The target is a DnaA N-terminal domain-containing protein from Bacillaceae.

Target sequence: MKEHHLWGQVKTKLAQKLPGPSFDTWFASTAVTVDEDWLIIECLNEIQCEWLQTTYGGLISETVREVFGRNMRIFVSVHGERQKIEKRLEQRYGAPMTFRQYITRLEQQMDELEKRIDQYARIIDELLASRPIH

Starting binder: MSARARRARARAASYQRDAYRLIERRAERRRLGGDVDEDEDRRLLSLLRREDDAYEEAIEALRS

Co-folded model of the target and the binder:
């Protein structure tokens, strides 16, 4: 897959930017899944996941943009955990659902509600401003 | 304003506060990590829907 090649290029650039022991510890074992504009980096354990998220988050984002040539939404997950989540989601919703599909759906619902709430706040302000003061 | 409108706005503010707390917790889980808490996500949507409903009731009370 072309995405595995691009991740290999990201790892090559990271190896150039980091001391050898740091790259070997935190990045050499990583793999990715690409789902549209989402890049899901899979780690061996929670400690590695936390380090990539916190210490290397900026470096990862920069290097991914350099290699992929576009904005990618990046997630870091322990290997196997995403599949467990997706299996659980499939059971709950009765149909296959990827992590991207779930999060996108959730964010769309939140955005719709937030926009309506903002509109209602403006309508309330207008109604209060137009009422007689007595 | 009417007591109904005042009570509805107070409920909306309460739902908003609870929703913001969950939004902050969700953001912590989602920096670059993809952890999912389905029950918390459903509660967040429920709180936003209740806030929305409460504001709609406040508008109805203000227009009546």
């Amino acid at each position: 897959m072309k995405e595995h090649h691009l991740w290999g290029q990201v790892k090559t650039k990271l190896a150039q930017k980091l001391p050898g022991p740091s790259f070997d510890t935190w990045f050499a074992s990583t793999a990715v899944t690409v789902d549209e504009d989402w890049l899901i980096i899979e780690c061996l354990n929670e400690i590695q996941c936390e380090w990539l998220q916190t210490t290397y988050g900026g470096l990862i984002s920069e290097t991914v943009r350099e290699v992929f040539g576009r904005n990618m939404r990046i997630f870091v997950s322990v290997h196997g955990e995403r599949q467990k989540i997706e299996k659980r989601l499939e059971q709950r919703y009765g149909a296959p659902m990827t992590f991207r599909q779930y999060i996108t759906r959730l964010e769309q619902q939140m955005d719709e509600l937030e926009k309506r709430i903002d509109q209602y706040a403006r309508i309330i302000d207008e109604l209060l401003a137009s009422r007689p003061i007595h | 304003m009417s007591a109904r409108a005042r009570r509805a706005r107070a409920r909306a503010a309460s739902y908003q506060r609870d929703a913001y707390r969950l939004i902050e917790r969700r953001a912590e889980r989602r920096r670059l990590g993809g952890d999912v808490d389905e029950d918390e996500d459903r509660r967040l949507l429920s709180l936003l829907r209740r806030e929305d409903d409460a504001y709609e009731e406040a508008i109805e009370a203000l227009r009546s």

All structures and binding effects here are computed predictions, not measurements.

## Trial 1

Computed for Y55M: tighter binding to the target. On the binder's second helix, Y55 lies against the target's I117, Y120 and I124. Methionine keeps these contacts and also reaches A121, probably because its flexible, nonpolar chain fits this patch better than a rigid ring. Y55M enters the running best.

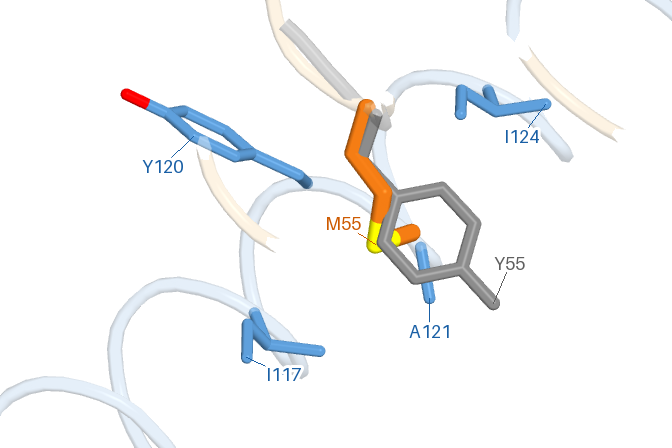
Y55M with target I117, Y120, A121 and I124, showing the old side chain in gray, the new in orange and target residues in blue. In every panel, a dashed line is a polar contact in that particular model; the discussion ignores those that don't recur across predictions.

## Trial 2

The predicted effect of L32I leaves target engagement comparable to the running best. L32, on the first helix, only grazes target Q53. Isoleucine sits more firmly against it and forms a backbone hydrogen bond with target V76, without evident benefit. L32 stays.

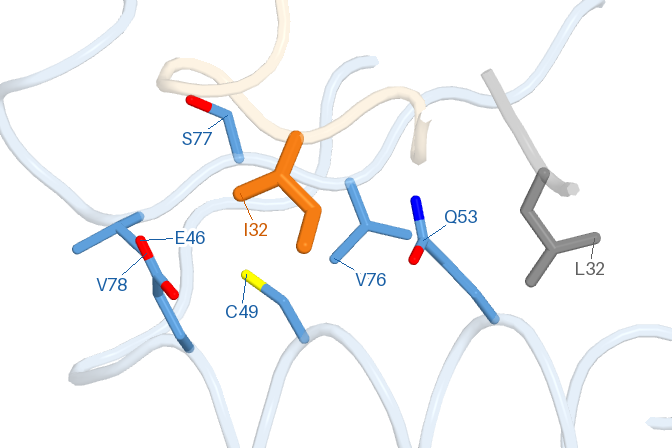
L32I near target Q53 and V76, with the old binder overlaid on the new pose.

## Trial 3

In the E56A variant, predicted recognition of the target matches the running best. Both side chains touch target Y120 from the second helix, so the acidic group seems dispensable here. The change is not kept.

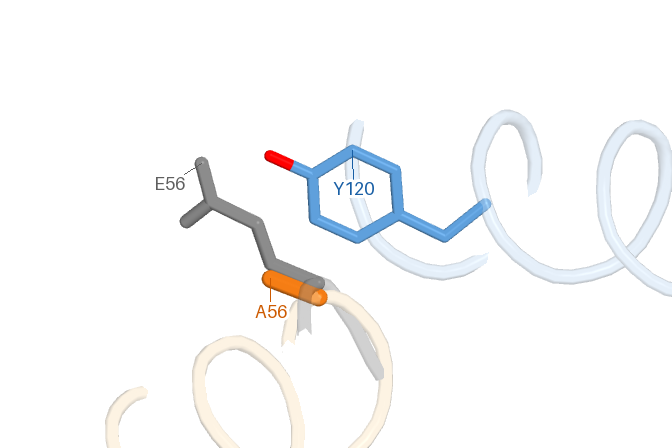
E56A beside target Y120.

## Trial 4

Modeled here is D52H, which appears to leave binding unaffected. D52, on the second helix, forms a salt bridge with target R116 and touches I117 and Y120. Histidine gives up the bridge but reaches L113 and hydrogen-bonds to Y120, perhaps an even trade. D52 stays.

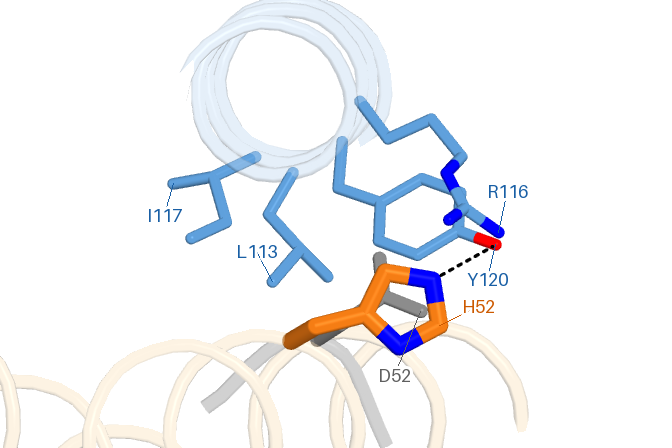
D52H with target L113, R116, I117 and Y120.

## Trial 5

For G33D, predicted affinity is flat. The loop glycine brushes target F75, whereas aspartate sits near the like charges of target E46 and E81. A new salt bridge from binder R31 to E46 may offset that repulsion, although the bridge from binder R26 to target E107 is lost. G33 stays.

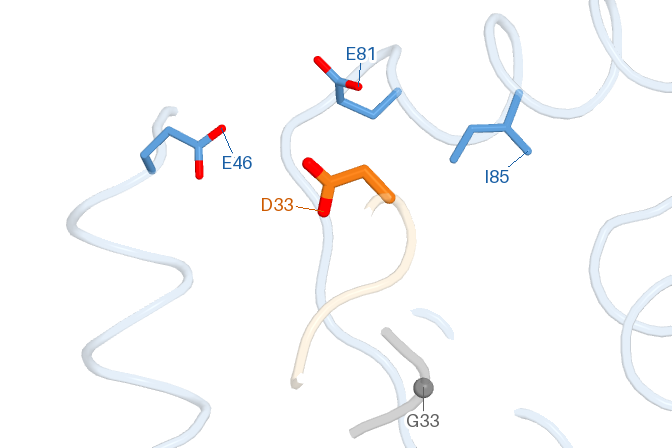
G33D near target E46, E81 and I85, with the old binder overlaid on the new pose.

## Trial 6

Computed for R30L/E38R: much weaker binding, with no reliable placement of the binder. R30 had been near the like-charged target R73, while E38 paired with target R88 and touched L89 and R92. An arginine at 38 plausibly repels that basic patch, but R30L may contribute too. Both are dropped.

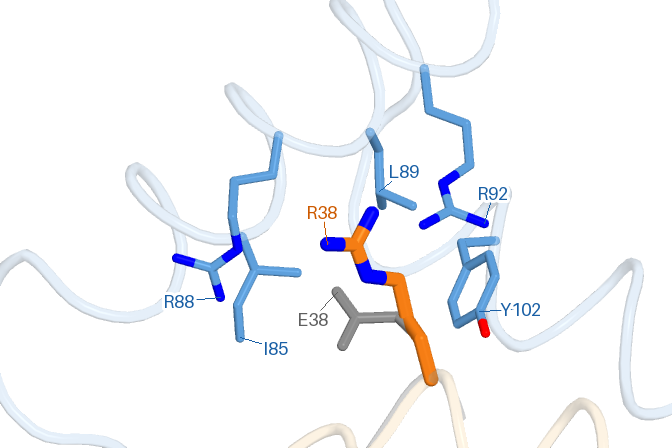
E38R with target I85, R88, L89, R92 and Y102.

## Trial 7

With R42S/L48Q, predicted target engagement falls far below the running best, and the binder's position becomes uncertain. R42 had faced the like charge of target R92, and L48 had rested on target M110 and L113. A polar amide on that hydrophobic surface is the likelier cause, though it is not tested alone. Neither is kept.

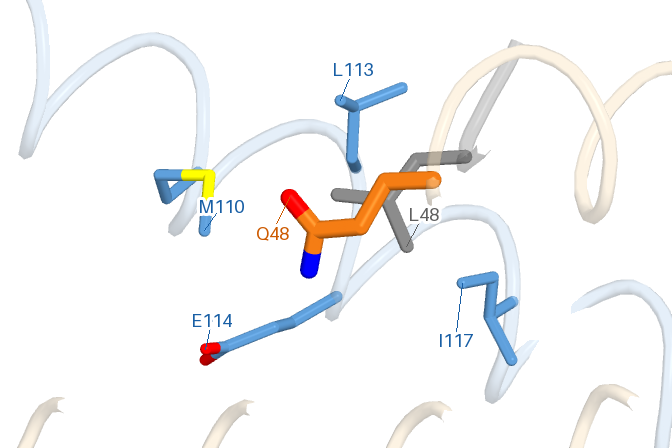
L48Q with target M110, L113, E114 and I117.

## Trial 8

In the L48F/E51D variant, predicted recognition is poorer than in the running best. F48 retains target M110 and L113 and adds E114, while D51 touches target I117 as E51 did. Binder L45 loses M110, and the R26 bridge to target E107 disappears. The bulky ring may displace its neighbors, but the shorter acid could also matter. Both are dropped.

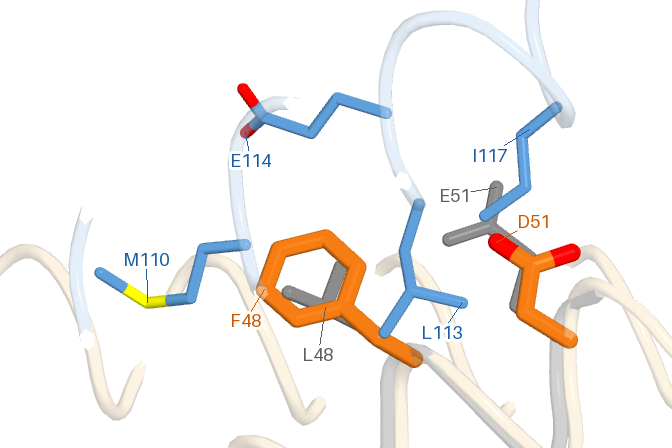
L48F/E51D with target M110, L113, E114 and I117.

## Trial 9

The next model carries L32G/D52T, which appears to enhance binding. T52 loses the salt bridge but lies against target R116, I117 and Y120. G32, like the leucine, makes only glancing contact. However, binder R30 and R31 gain hydrogen bonds involving backbone atoms, both with target Q53 and R31 also with E50, while R26 loses its bridge to E107.

Glycine may let the end of the first helix settle closer, though the two changes cannot be separated. Both join the running best.

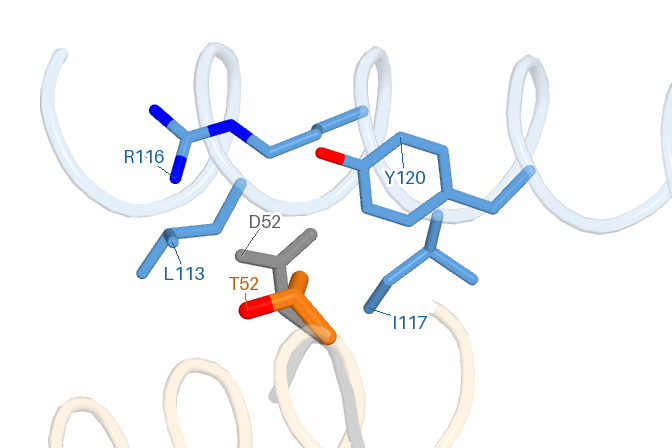
D52T with target L113, R116, I117 and Y120.

## Trial 10

For E38I/M55Y, predicted affinity is down. I38 touches target R88 and L89 but gives up the salt bridge and the contacts with R92 and Y102. The restored tyrosine loses target A121. Either change could be responsible, and neither is kept.

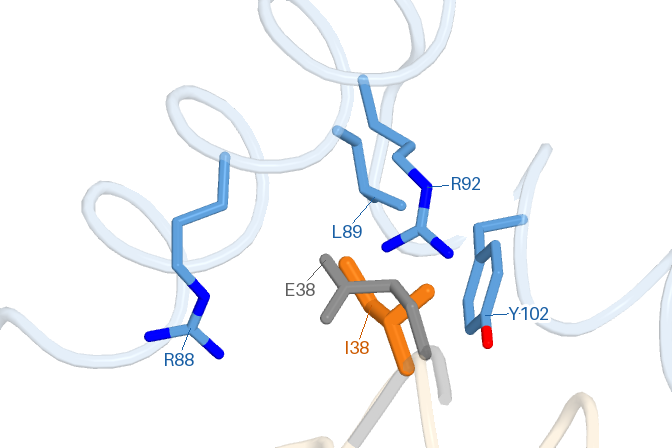
E38I with target R88, L89, R92 and Y102.

## Trial 11

Computed for M55Y/R63E: weaker binding. Y55 again misses target A121, while residue 63, near the binder's end, touches target L127 with either charge. Binder R31 also loses its hydrogen bond to target Q53, and T52 loses I117. The tyrosine seems the likelier cause. Both are dropped.

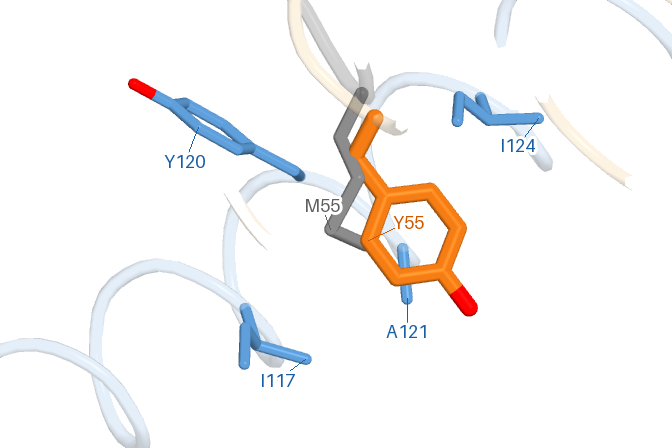
M55Y with target I117, Y120, A121 and I124.

## Trial 12

With M55Y alone, predicted engagement is greatly reduced relative to the running best. Besides target A121, the binder loses the R31 hydrogen bonds to E50 and Q53 and the D35 salt bridge to R88. This reversion could account for both preceding declines, so neither E38I nor R63E is shown to be harmful. M55 stays.

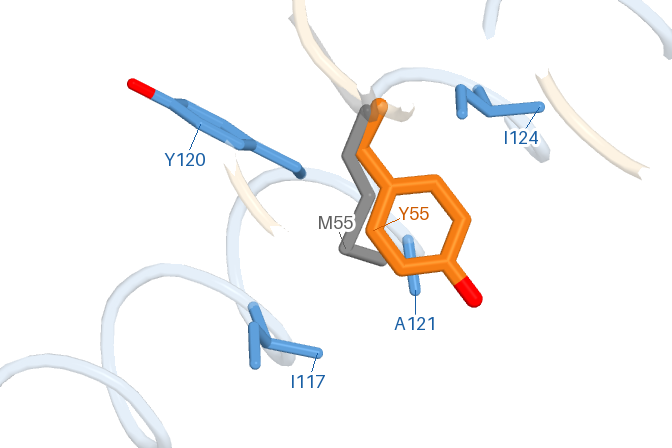
M55Y alone, with target I117, Y120, A121 and I124.

## Trial 13

In the R31N/D41F variant, predicted recognition is far poorer than in the running best. N31 makes no stable contact, losing the hydrogen bonds to target E50 and Q53. F41 trades the aspartate's hydrogen bond to target Y102 for contacts with I103, E107 and M110, while keeping L106. The added contacts apparently cannot replace the polar anchors, though either change may dominate. Both are dropped.

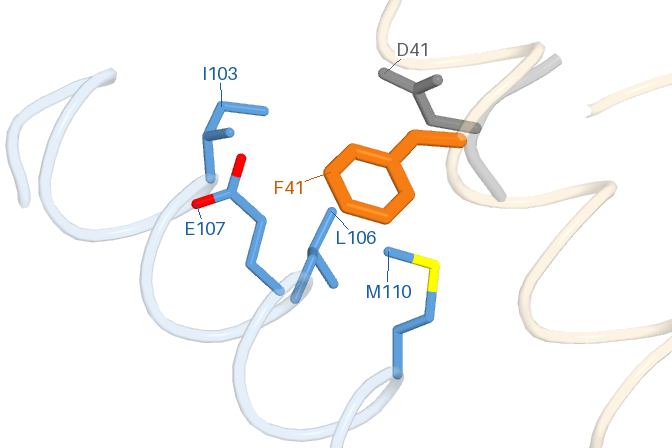
D41F with target I103, L106, E107 and M110, with the old binder overlaid on the new pose.

## Trial 14

As modeled, R42Q/E51I appears to leave binding unaffected. Q42 removes a positive charge near target R92 and only skims R92 and Y93. I51 touches target I117 as the glutamate did. Both positions seem tolerant, which adds to the suspicion of residue 48 in trials 7 and 8. Neither change is kept.

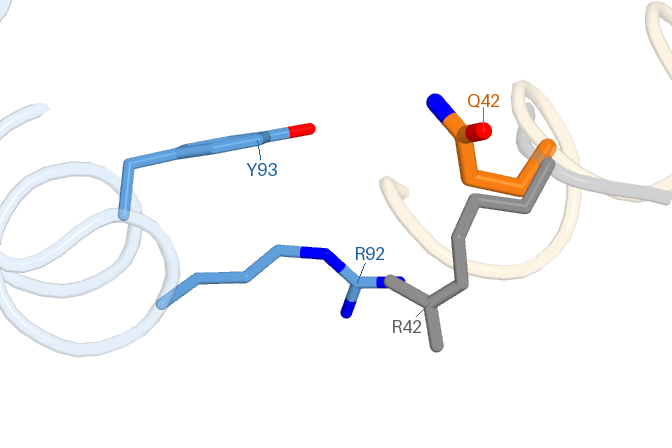
R42Q near target R92 and Y93.

## Trial 15

For Y20E, predicted affinity is down. Neither side chain at this first-helix position contacts the target consistently, so direct contacts do not explain the result. Binder R30 loses target F75 and R31 loses its backbone bond to E50, suggesting an indirect shift of the helix. Y20 stays.

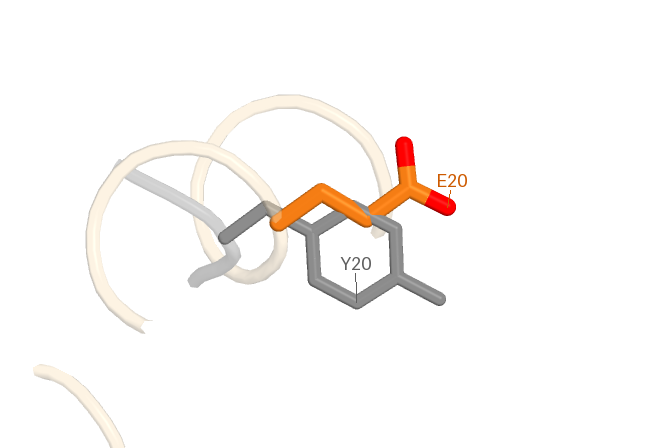
Y20E, with no target residue close enough to draw.

## Trial 16

Computed for G34S/D35P: tighter binding. In the binder's loop, S34 touches target E81, where glycine had no lasting contact. P35 gives up the salt bridge to target R88, but removes a like charge near E81 and rests against F99. Binder G33 gains hydrogen bonds to target S77 and V78, while V36 loses one to R88.

Proline may stiffen the loop in a shape that suits the target's strand, although serine could share the credit. Both join the running best.

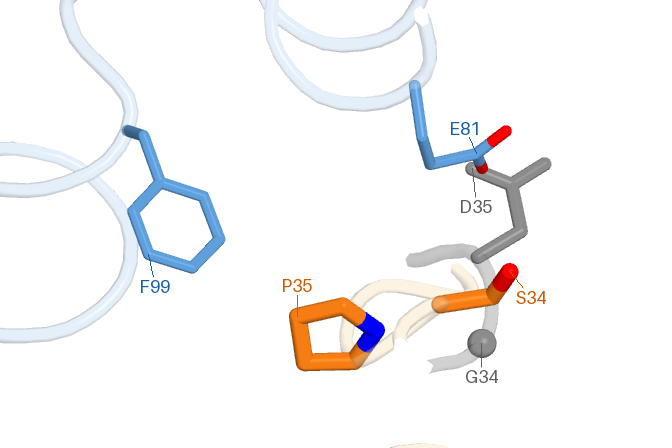
G34S/D35P with target E81 and F99, with the old binder overlaid on the new pose.

## Trial 17

With I23H/E56D, predicted engagement is comparable to the running best. H23, on the first helix, turns a faint contact with target E114 into a hydrogen bond. D56 still touches target Y120, but loses the hydrogen bond to it and the R116 salt bridge that E56 makes in this design. Gains and losses may cancel. Neither change is kept.

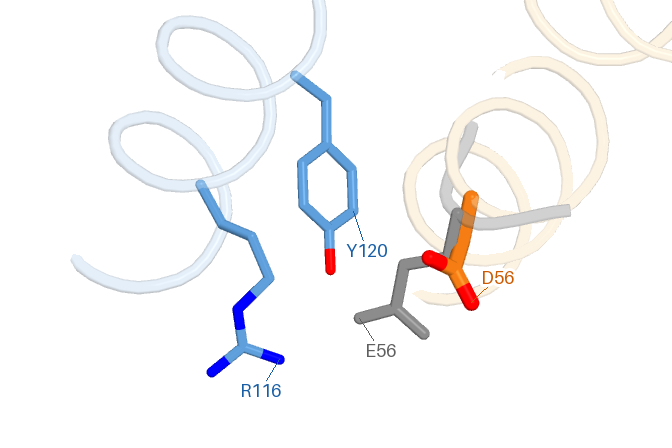
E56D with target R116 and Y120.

## The final design

The best design overall comes from trial 16 and carries L32G/G34S/D35P/D52T/Y55M. It is predicted to bind far better than the start, with a confidently modeled interface.

Final binder: MSARARRARARAASYQRDAYRLIERRAERRRGGSPVDEDEDRRLLSLLRRETDAMEEAIEALRS

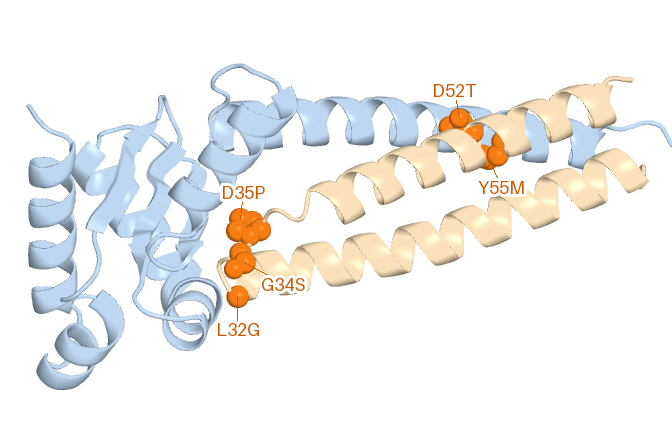
The final complex, with the target in pale blue, the binder in pale orange and side chains that differ from the start as orange spheres.

## What the target wants

The predictions favor a nonpolar stripe on the binder's second helix. L44, L45, L48, M55, I59 and L62 cover the target helix from L106 to L128, though most go untested. Methionine over tyrosine at 55 is the clearest preference. Leucine looks safest at 48, where polar and aromatic replacements each feature in a weaker pair.

Around the loop, the predictions favor backbone hydrogen bonds from binder R30, R31 and G33 to target E50, Q53, S77 and V78, with P35 and V36 against F99. G32 with T52, and S34 with P35, are supported only as pairs. Binder D41 and E38 supply acidic partners for target Y102 and R88, although neither is shown to be essential. Positions 42, 51 and 56 appear more forgiving.

The models argue against tyrosine at 55 and glutamate at 20 and, less certainly, against a positive charge at 38 or a bulky ring at 41.